Scientist: How does a nanobody grip strands where small side chains and a cysteine lie between long, charged lysines? Our target is an SHSP domain-containing protein from Hadarchaeum.

Target sequence: MVKLPMVAPEICAHYHSGQRYEIHVKLPMVKKENIELSFSKKGFCIKAPRDDVVFATCYKLELPVDTNRIKTKYYDVEGLLEIIAPLLKPVKTKRIPIE

Starting nanobody: QVQLQESGGGLVQAGGSLRLSCAASGRISDDYLRAWFRQTPGKEREFVAAIYWDFDFQLYADSVKGRLTISRGNAKNTVSLQMNVLKPDDTAVYYCAALKGLQISDYDYWGQGTQVTVSS

A model of the two together, with the target as the first chain:
Amino acid sequence: MVKLPMVAPEICAHYHSGQRYEIHVKLPMVKKENIELSFSKKGFCIKAPRDDVVFATCYKLELPVDTNRIKTKYYDVEGLLEIIAPLLKPVKTKRIPIE
Amino acid sequence: QVQLQESGGGLVQAGGSLRLSCAASGRISDDYLRAWFRQTPGKEREFVAAIYWDFDFQLYADSVKGRLTISRGNAKNTVSLQMNVLKPDDTAVYYCAALKGLQISDYDYWGQGTQVTVSS
Repeated sequence: MVKLPMVAPEICAHYHSGQRYEIHVKLPMVKKENIELSFSKKGFCIKAPRDDVVFATCYKLELPVDTNRIKTKYYDVEGLLEIIAPLLKPVKTKRIPIE
Repeated sequence: QVQLQESGGGLVQAGGSLRLSCAASGRISDDYLRAWFRQTPGKEREFVAAIYWDFDFQLYADSVKGRLTISRGNAKNTVSLQMNVLKPDDTAVYYCAALKGLQISDYDYWGQGTQVTVSS
């Protein structure tokens, strides 16, 4: 049995205007069909085997997301997984006057 | 200072089952994941399974998927590893851990290990 090393992929998560997370996961040379992505309201785990390593990690999000509205796109050439995860409850803001 | 302690290891016949437990001596922060690793002599410690405490989200190594199950234990601050359909290749020292990600760091908590031996 061949056991591949586990490596944490590079992840950048950006929070947009109280509405959603935009998450980028770098998975160089990974085939789209080998990507296993699992979400809950509070975060995700990813596993993406490649010939020499297995990319794997779990990433906690600060705000709950709506798992029914998650969208993904994988850019094969760049090895980039884009994830759009809308908040479960969009954040409301209120202007506070200065007196 | 938090300490982790494994229990439930032992000798079992191939095809058999064991249940490992890992108790923590105190509270571990919610941003830690709880995990099991295993190690055979002369080899590096191998990832087995992990669970994020807050949302019951599990990750498994391919070699154990469908046979081993990580879950919250019945007792407070415990995690369990249910091991079914055991094979001789599963023979190893099993370590529980509390990690920030799947990276080994100075801030990780590790148990002392429990031996699991699967005979043919």

Colleague: Greasy surfaces generally need covering, while charges need water or a partner. All structures and outcomes here are computed, not measured. Numbering runs sequentially along each chain, and mutations are always in the binder. The starting design is our baseline.

Scientist: What does F57->W + Q103->N do?

Colleague: Predicted binding is weaker. F57 in CDR2 lies against target S38 and C45, and Q103 in CDR3 against target A8. The mutant has no reliable pose, so what the larger ring and shorter amide touch is unknown.

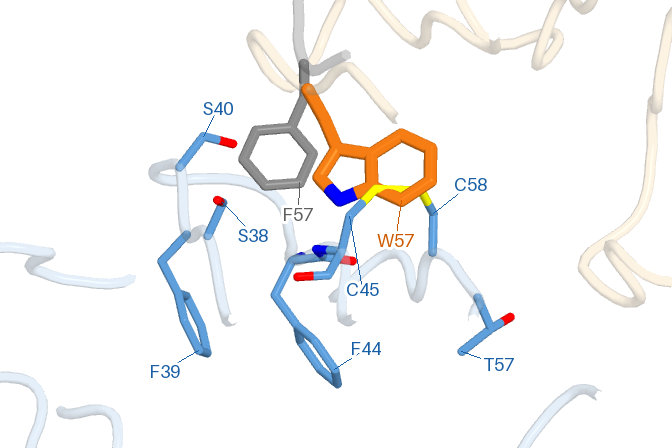
F57->W overlaid on the baseline pose near target S38 and C45, with old side chains gray, new ones orange and target residues blue. Dashes in these pictures mark polar contacts in a single prediction; the description keeps to bonds found in a majority of the models.

Scientist: And D54->S + F57->Y?

Colleague: The modelled interface deteriorates, with no dependable pose. Serine cannot keep the salt bridge from D54 in CDR2 to target K60, and tyrosine adds a hydroxyl to the ring beside target C45. Either might cost something.

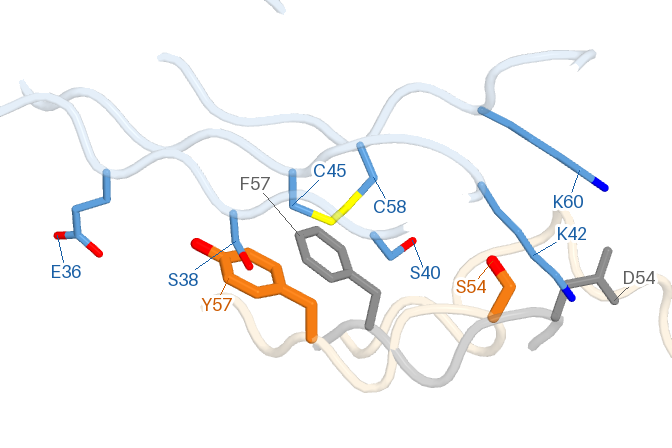
D54->S + F57->Y near target S38, C45 and K60.

Scientist: What about L59->V + L102->F + Q103->N?

Colleague: It is predicted to bind worse. In the baseline, L59 in CDR2 touches target K47, while L102 and Q103 in CDR3 meet target A56 and A8. The mutant's placement is too uncertain to blame any one change.

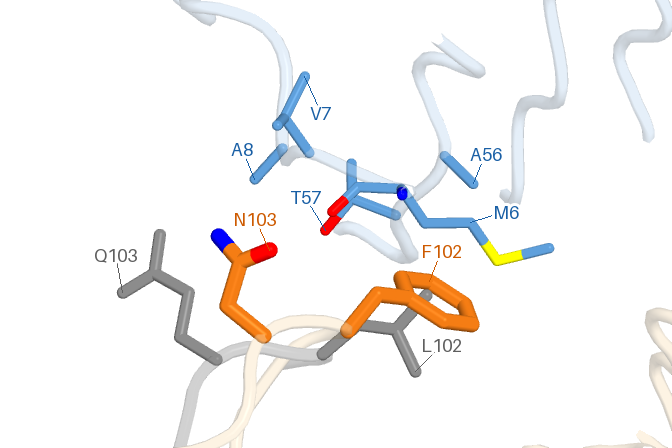
L102->F + Q103->N near target M6, A8 and A56.

Scientist: Y52->K + D54->K?

Colleague: Predicted binding weakens, and the pose is unresolved. CDR2 gives up the Y52 ring on target C58 and the acid paired with target K60. Two added positive charges may be unwelcome near that lysine.

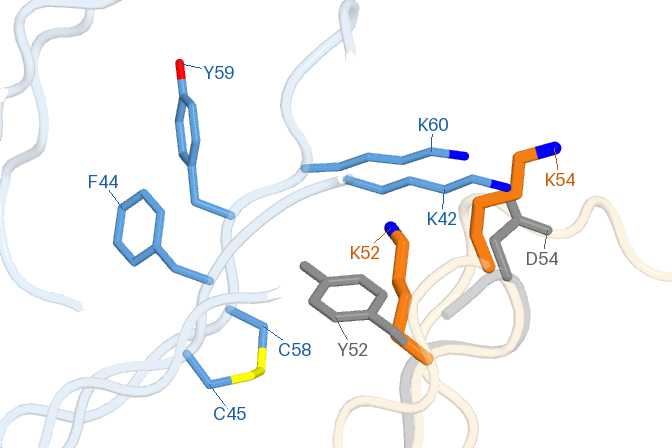
Y52->K + D54->K overlaid on the baseline pose near target C58 and K60.

Scientist: How does F55->I + F57->Y fare?

Colleague: The modelled interface deteriorates. F55 in CDR2 rests on target K42, G43 and K60, where a flat ring may fit better than branched isoleucine. That is a guess, since position 57 also changes and no trustworthy pose emerges.

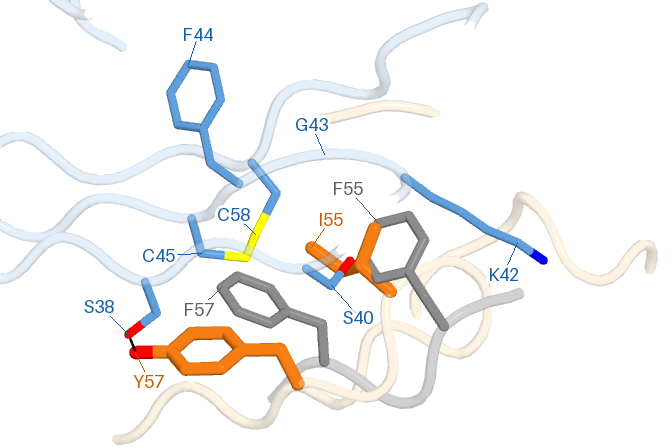
F55->I + F57->Y near target K42, G43 and C45.

Scientist: Suppose we take Y52->K + F57->Q.

Colleague: That is predicted to bind worse, without a settled pose. The rings covering target C58 and C45 both become flexible polar chains, which probably shield cysteines poorly.

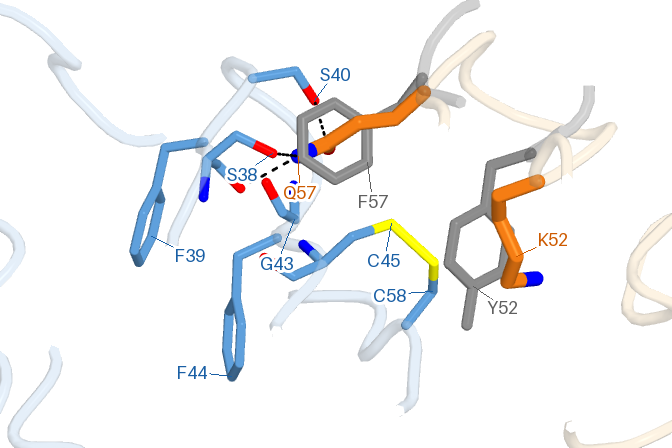
Y52->K + F57->Q near target C45 and C58.

Scientist: And Y52->R + F57->D?

Colleague: Predicted binding is weaker, and the placement uncertain. Charges replace the same two rings, and shedding their water against uncharged cysteines would presumably be costly. The starting design remains the baseline.

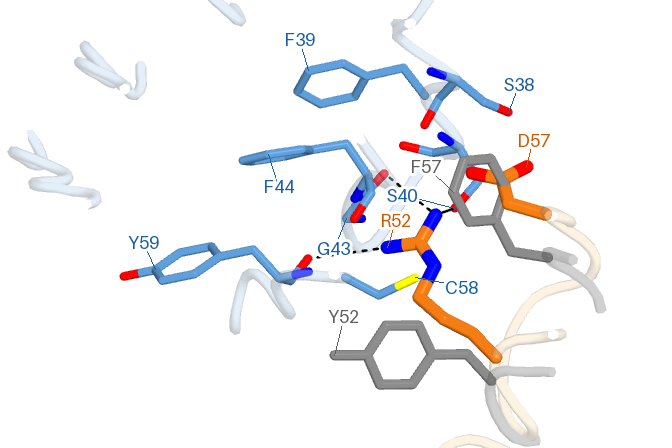
Y52->R + F57->D near target S38, F44 and C58.

Scientist: What happens with L33->F + F57->W?

Colleague: The modelled interface improves greatly, making this the baseline. L33 in CDR1 has no consistent contact, whereas F33 reaches target T57 and C58. W57 keeps target C45 and trades S38 for C58, so aromatic rings now cluster over the cysteines. The pose shifts, bringing framework F37 onto target V2 and L4, and R45 onto V2, while framework E46 leaves target K3.

Tryptophan also appears in the first mutant, so its value seems to depend on its company. Neither mutation is tested alone.

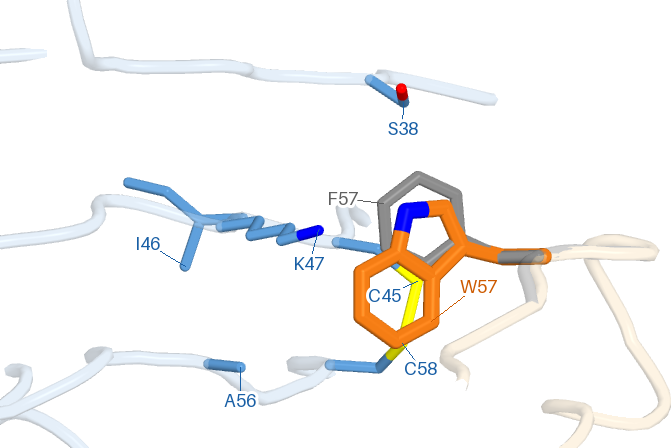
F57->W near target C45, K47 and C58, with the earlier binder overlaid.

Scientist: From there, Y52->M + W57->M?

Colleague: Predicted binding is much weaker. Y52 and W57 each span target C45 and C58. M52 retains only C58, and M57 lies toward target S38, F39 and S40, still touching C45. The binder shifts, separating F33 from target T57 and D30 from target K60. Being greasy is apparently not enough.

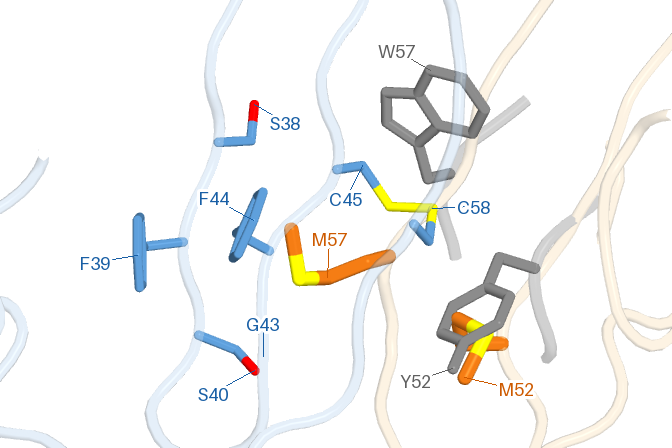
Y52->M + W57->M near target S38, C45 and C58.

Scientist: Y52->E + L102->I?

Colleague: It is predicted to bind far worse, with no reliable pose. An acid replaces a ring over the cysteines, and the side chain on target M6 and A56 now branches nearer the backbone. I suspect the acid, but the effects cannot be separated.

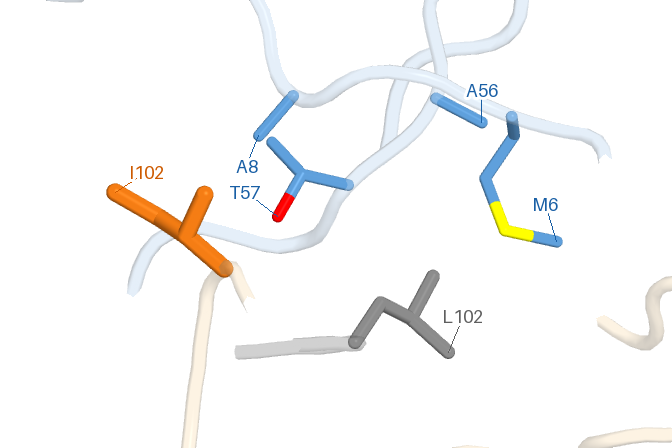
L102->I overlaid on the baseline pose near target M6 and A56.

Scientist: What about F55->S + I104->M?

Colleague: The modelled interface deteriorates sharply. F55 covers target K42 through C45, far more than serine could, and I104 in CDR3 touches target V2 and L4. The new contacts cannot be determined.

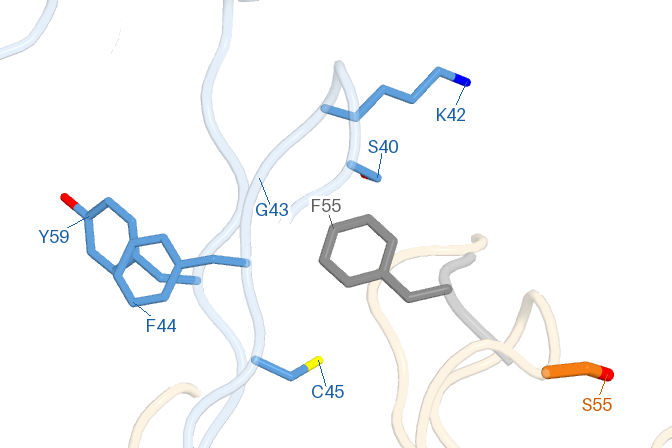
F55->S overlaid on the baseline pose near target K42, G43 and F44.

Scientist: And D30->Q + F33->W + F55->V?

Colleague: Predicted binding is far weaker, and the pose doubtful. CDR1 loses the charge that pairs D30 with target K60, the ring on target T57 and C58 grows, and valine offers less cover than F55. Any of these could contribute.

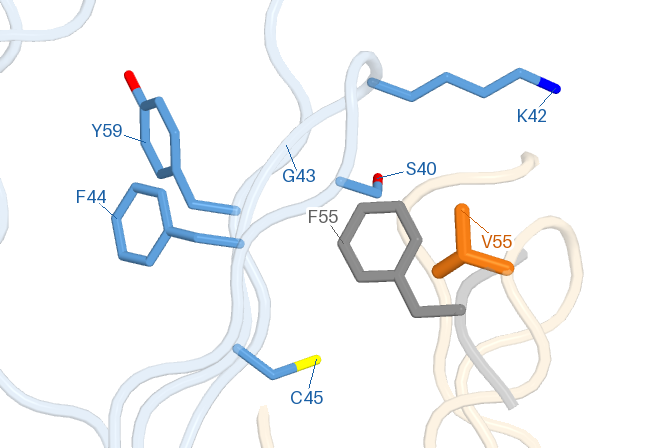
F55->V near target K42, G43 and C45.

Scientist: How about D30->E + L102->E?

Colleague: This mutant is predicted to bind much worse and finds no convincing placement. Position 30 keeps the charge that pairs with target K60, so the likelier problem is an acid replacing leucine against nonpolar target M6 and A56.

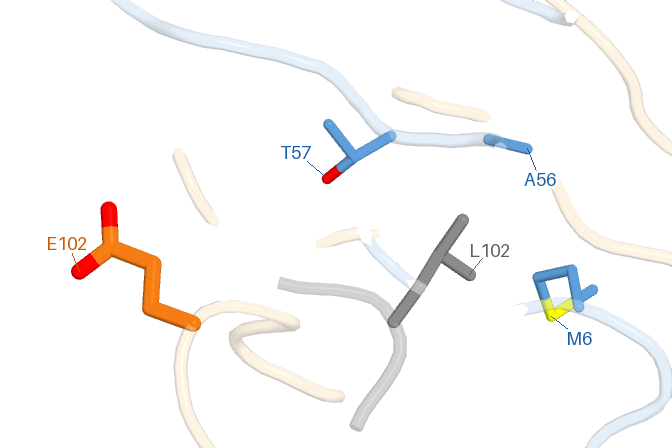
L102->E overlaid on the baseline pose near target M6 and A56.

Scientist: Y52->I + W57->V?

Colleague: The modelled interface deteriorates greatly. I52 keeps both cysteines and adds target G43, F44 and K60, but V57 leaves target C58 for the S38 region. The pose shifts, and F33 loses target T57. Touching more residues need not mean fitting better.

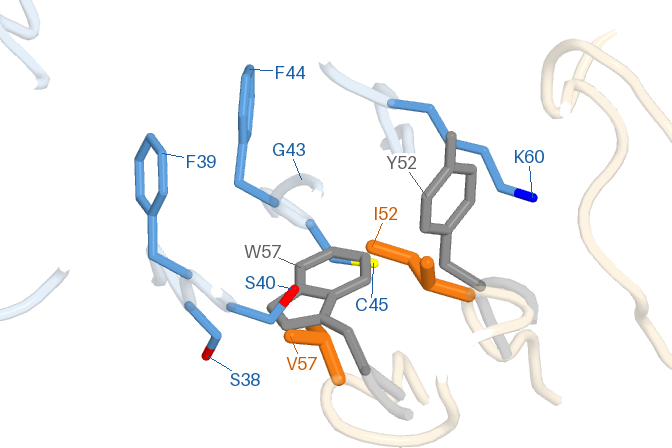
Y52->I + W57->V near target S38, F44 and C45, with the earlier binder overlaid.

Scientist: What does W57->L + Q103->K give?

Colleague: Much weaker predicted binding. Like methionine and valine, L57 keeps target C45 but exchanges C58 for the S38 region as the binder moves. Q103 only grazes target L4 and A8, and K103 just brushes M6. The repeated shift suggests that tryptophan helps set the pose.

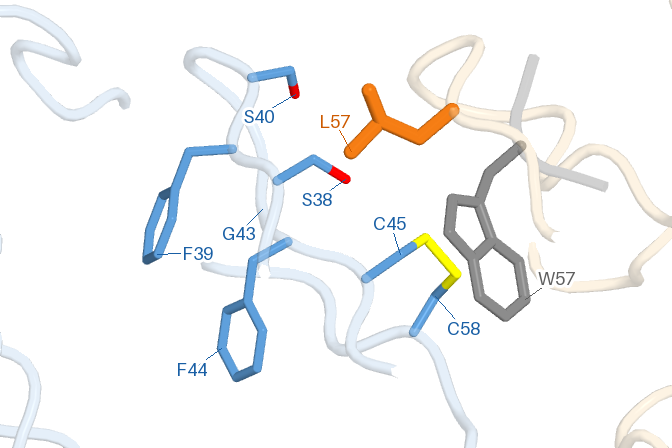
W57->L near target S38, C45 and C58.

Scientist: And G101->D + L102->F + Q103->N?

Colleague: The modelled interface improves, and these CDR3 mutations join the baseline. G101 hardly reaches target T57, whereas D101 rests on target A8. F102 keeps target M6 and A56 and adds V7, plausibly because its ring covers more greasy surface. N103 hydrogen-bonds to the backbone of target A8.

Binder E46 regains its salt bridge with target K3, while the D30 bridge and the F37 contacts disappear, so those seem dispensable. The credit belongs to the three mutations together.

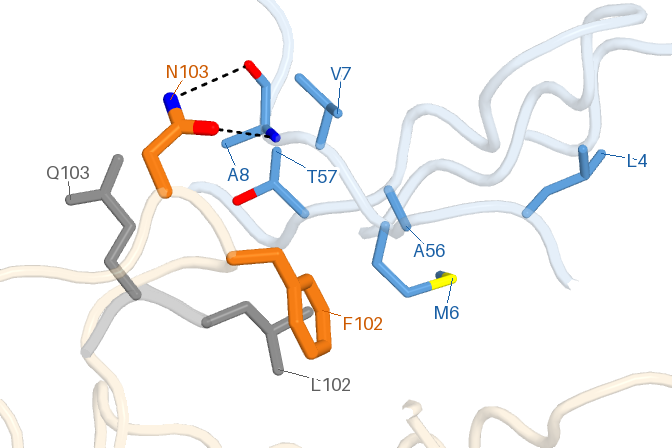
L102->F + Q103->N near target M6, V7, A8 and A56.

Scientist: What about L59->V + I104->P?

Colleague: Predicted binding is stronger, so both carry forward. V59 touches target M6 and K47 just as leucine does, and neither residue at 104 now contacts the target consistently. The contacts don't explain the gain, though proline might stiffen CDR3.

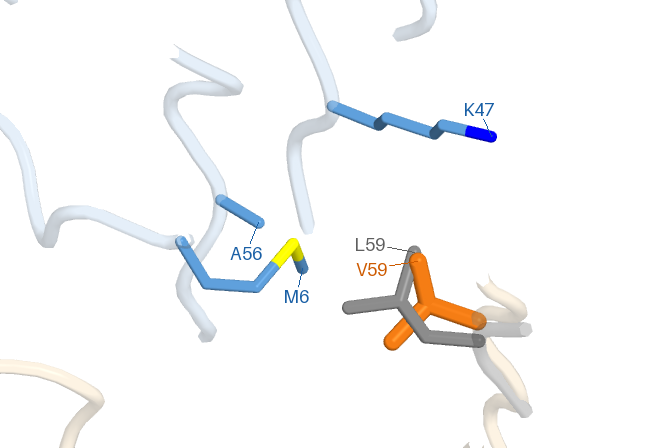
L59->V near target M6, K47 and A56.

Scientist: Which design comes out best overall?

Colleague: That one, combining L33->F + F57->W + L59->V + G101->D + L102->F + Q103->N + I104->P. Its modelled interface is confident, and it is predicted to bind far better than the start.

Final sequence: QVQLQESGGGLVQAGGSLRLSCAASGRISDDYFRAWFRQTPGKEREFVAAIYWDFDWQVYADSVKGRLTISRGNAKNTVSLQMNVLKPDDTAVYYCAALKDFNPSDYDYWGQGTQVTVSS

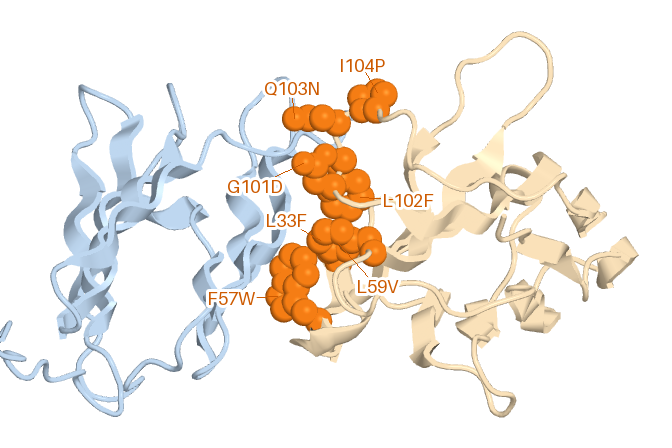
The final complex, with the target pale blue, the binder pale orange and side chains that differ from the start as orange spheres.

Scientist: So what does this target want from a binder?

Colleague: The predictions favor an aromatic cluster of binder F33, Y52, F55 and W57 around target C45 and C58, with F55 extending to target K42 and G43. They also favor nonpolar cover for target M6 from binder F47, V59 and F102, and a short amide at 103 to meet the target's A8 backbone. Acids suit the lysines, with binder D54 pairing with target K42 and K60, and E46 with K3.

They disfavor charges at binder 52 and 102, and mutants that give up a ring at 52, 55 or 57, although those changes always come with others. Judge mutations in combination: L59->V + L102->F + Q103->N weakens predicted binding in the starting design, yet all three belong to the best one.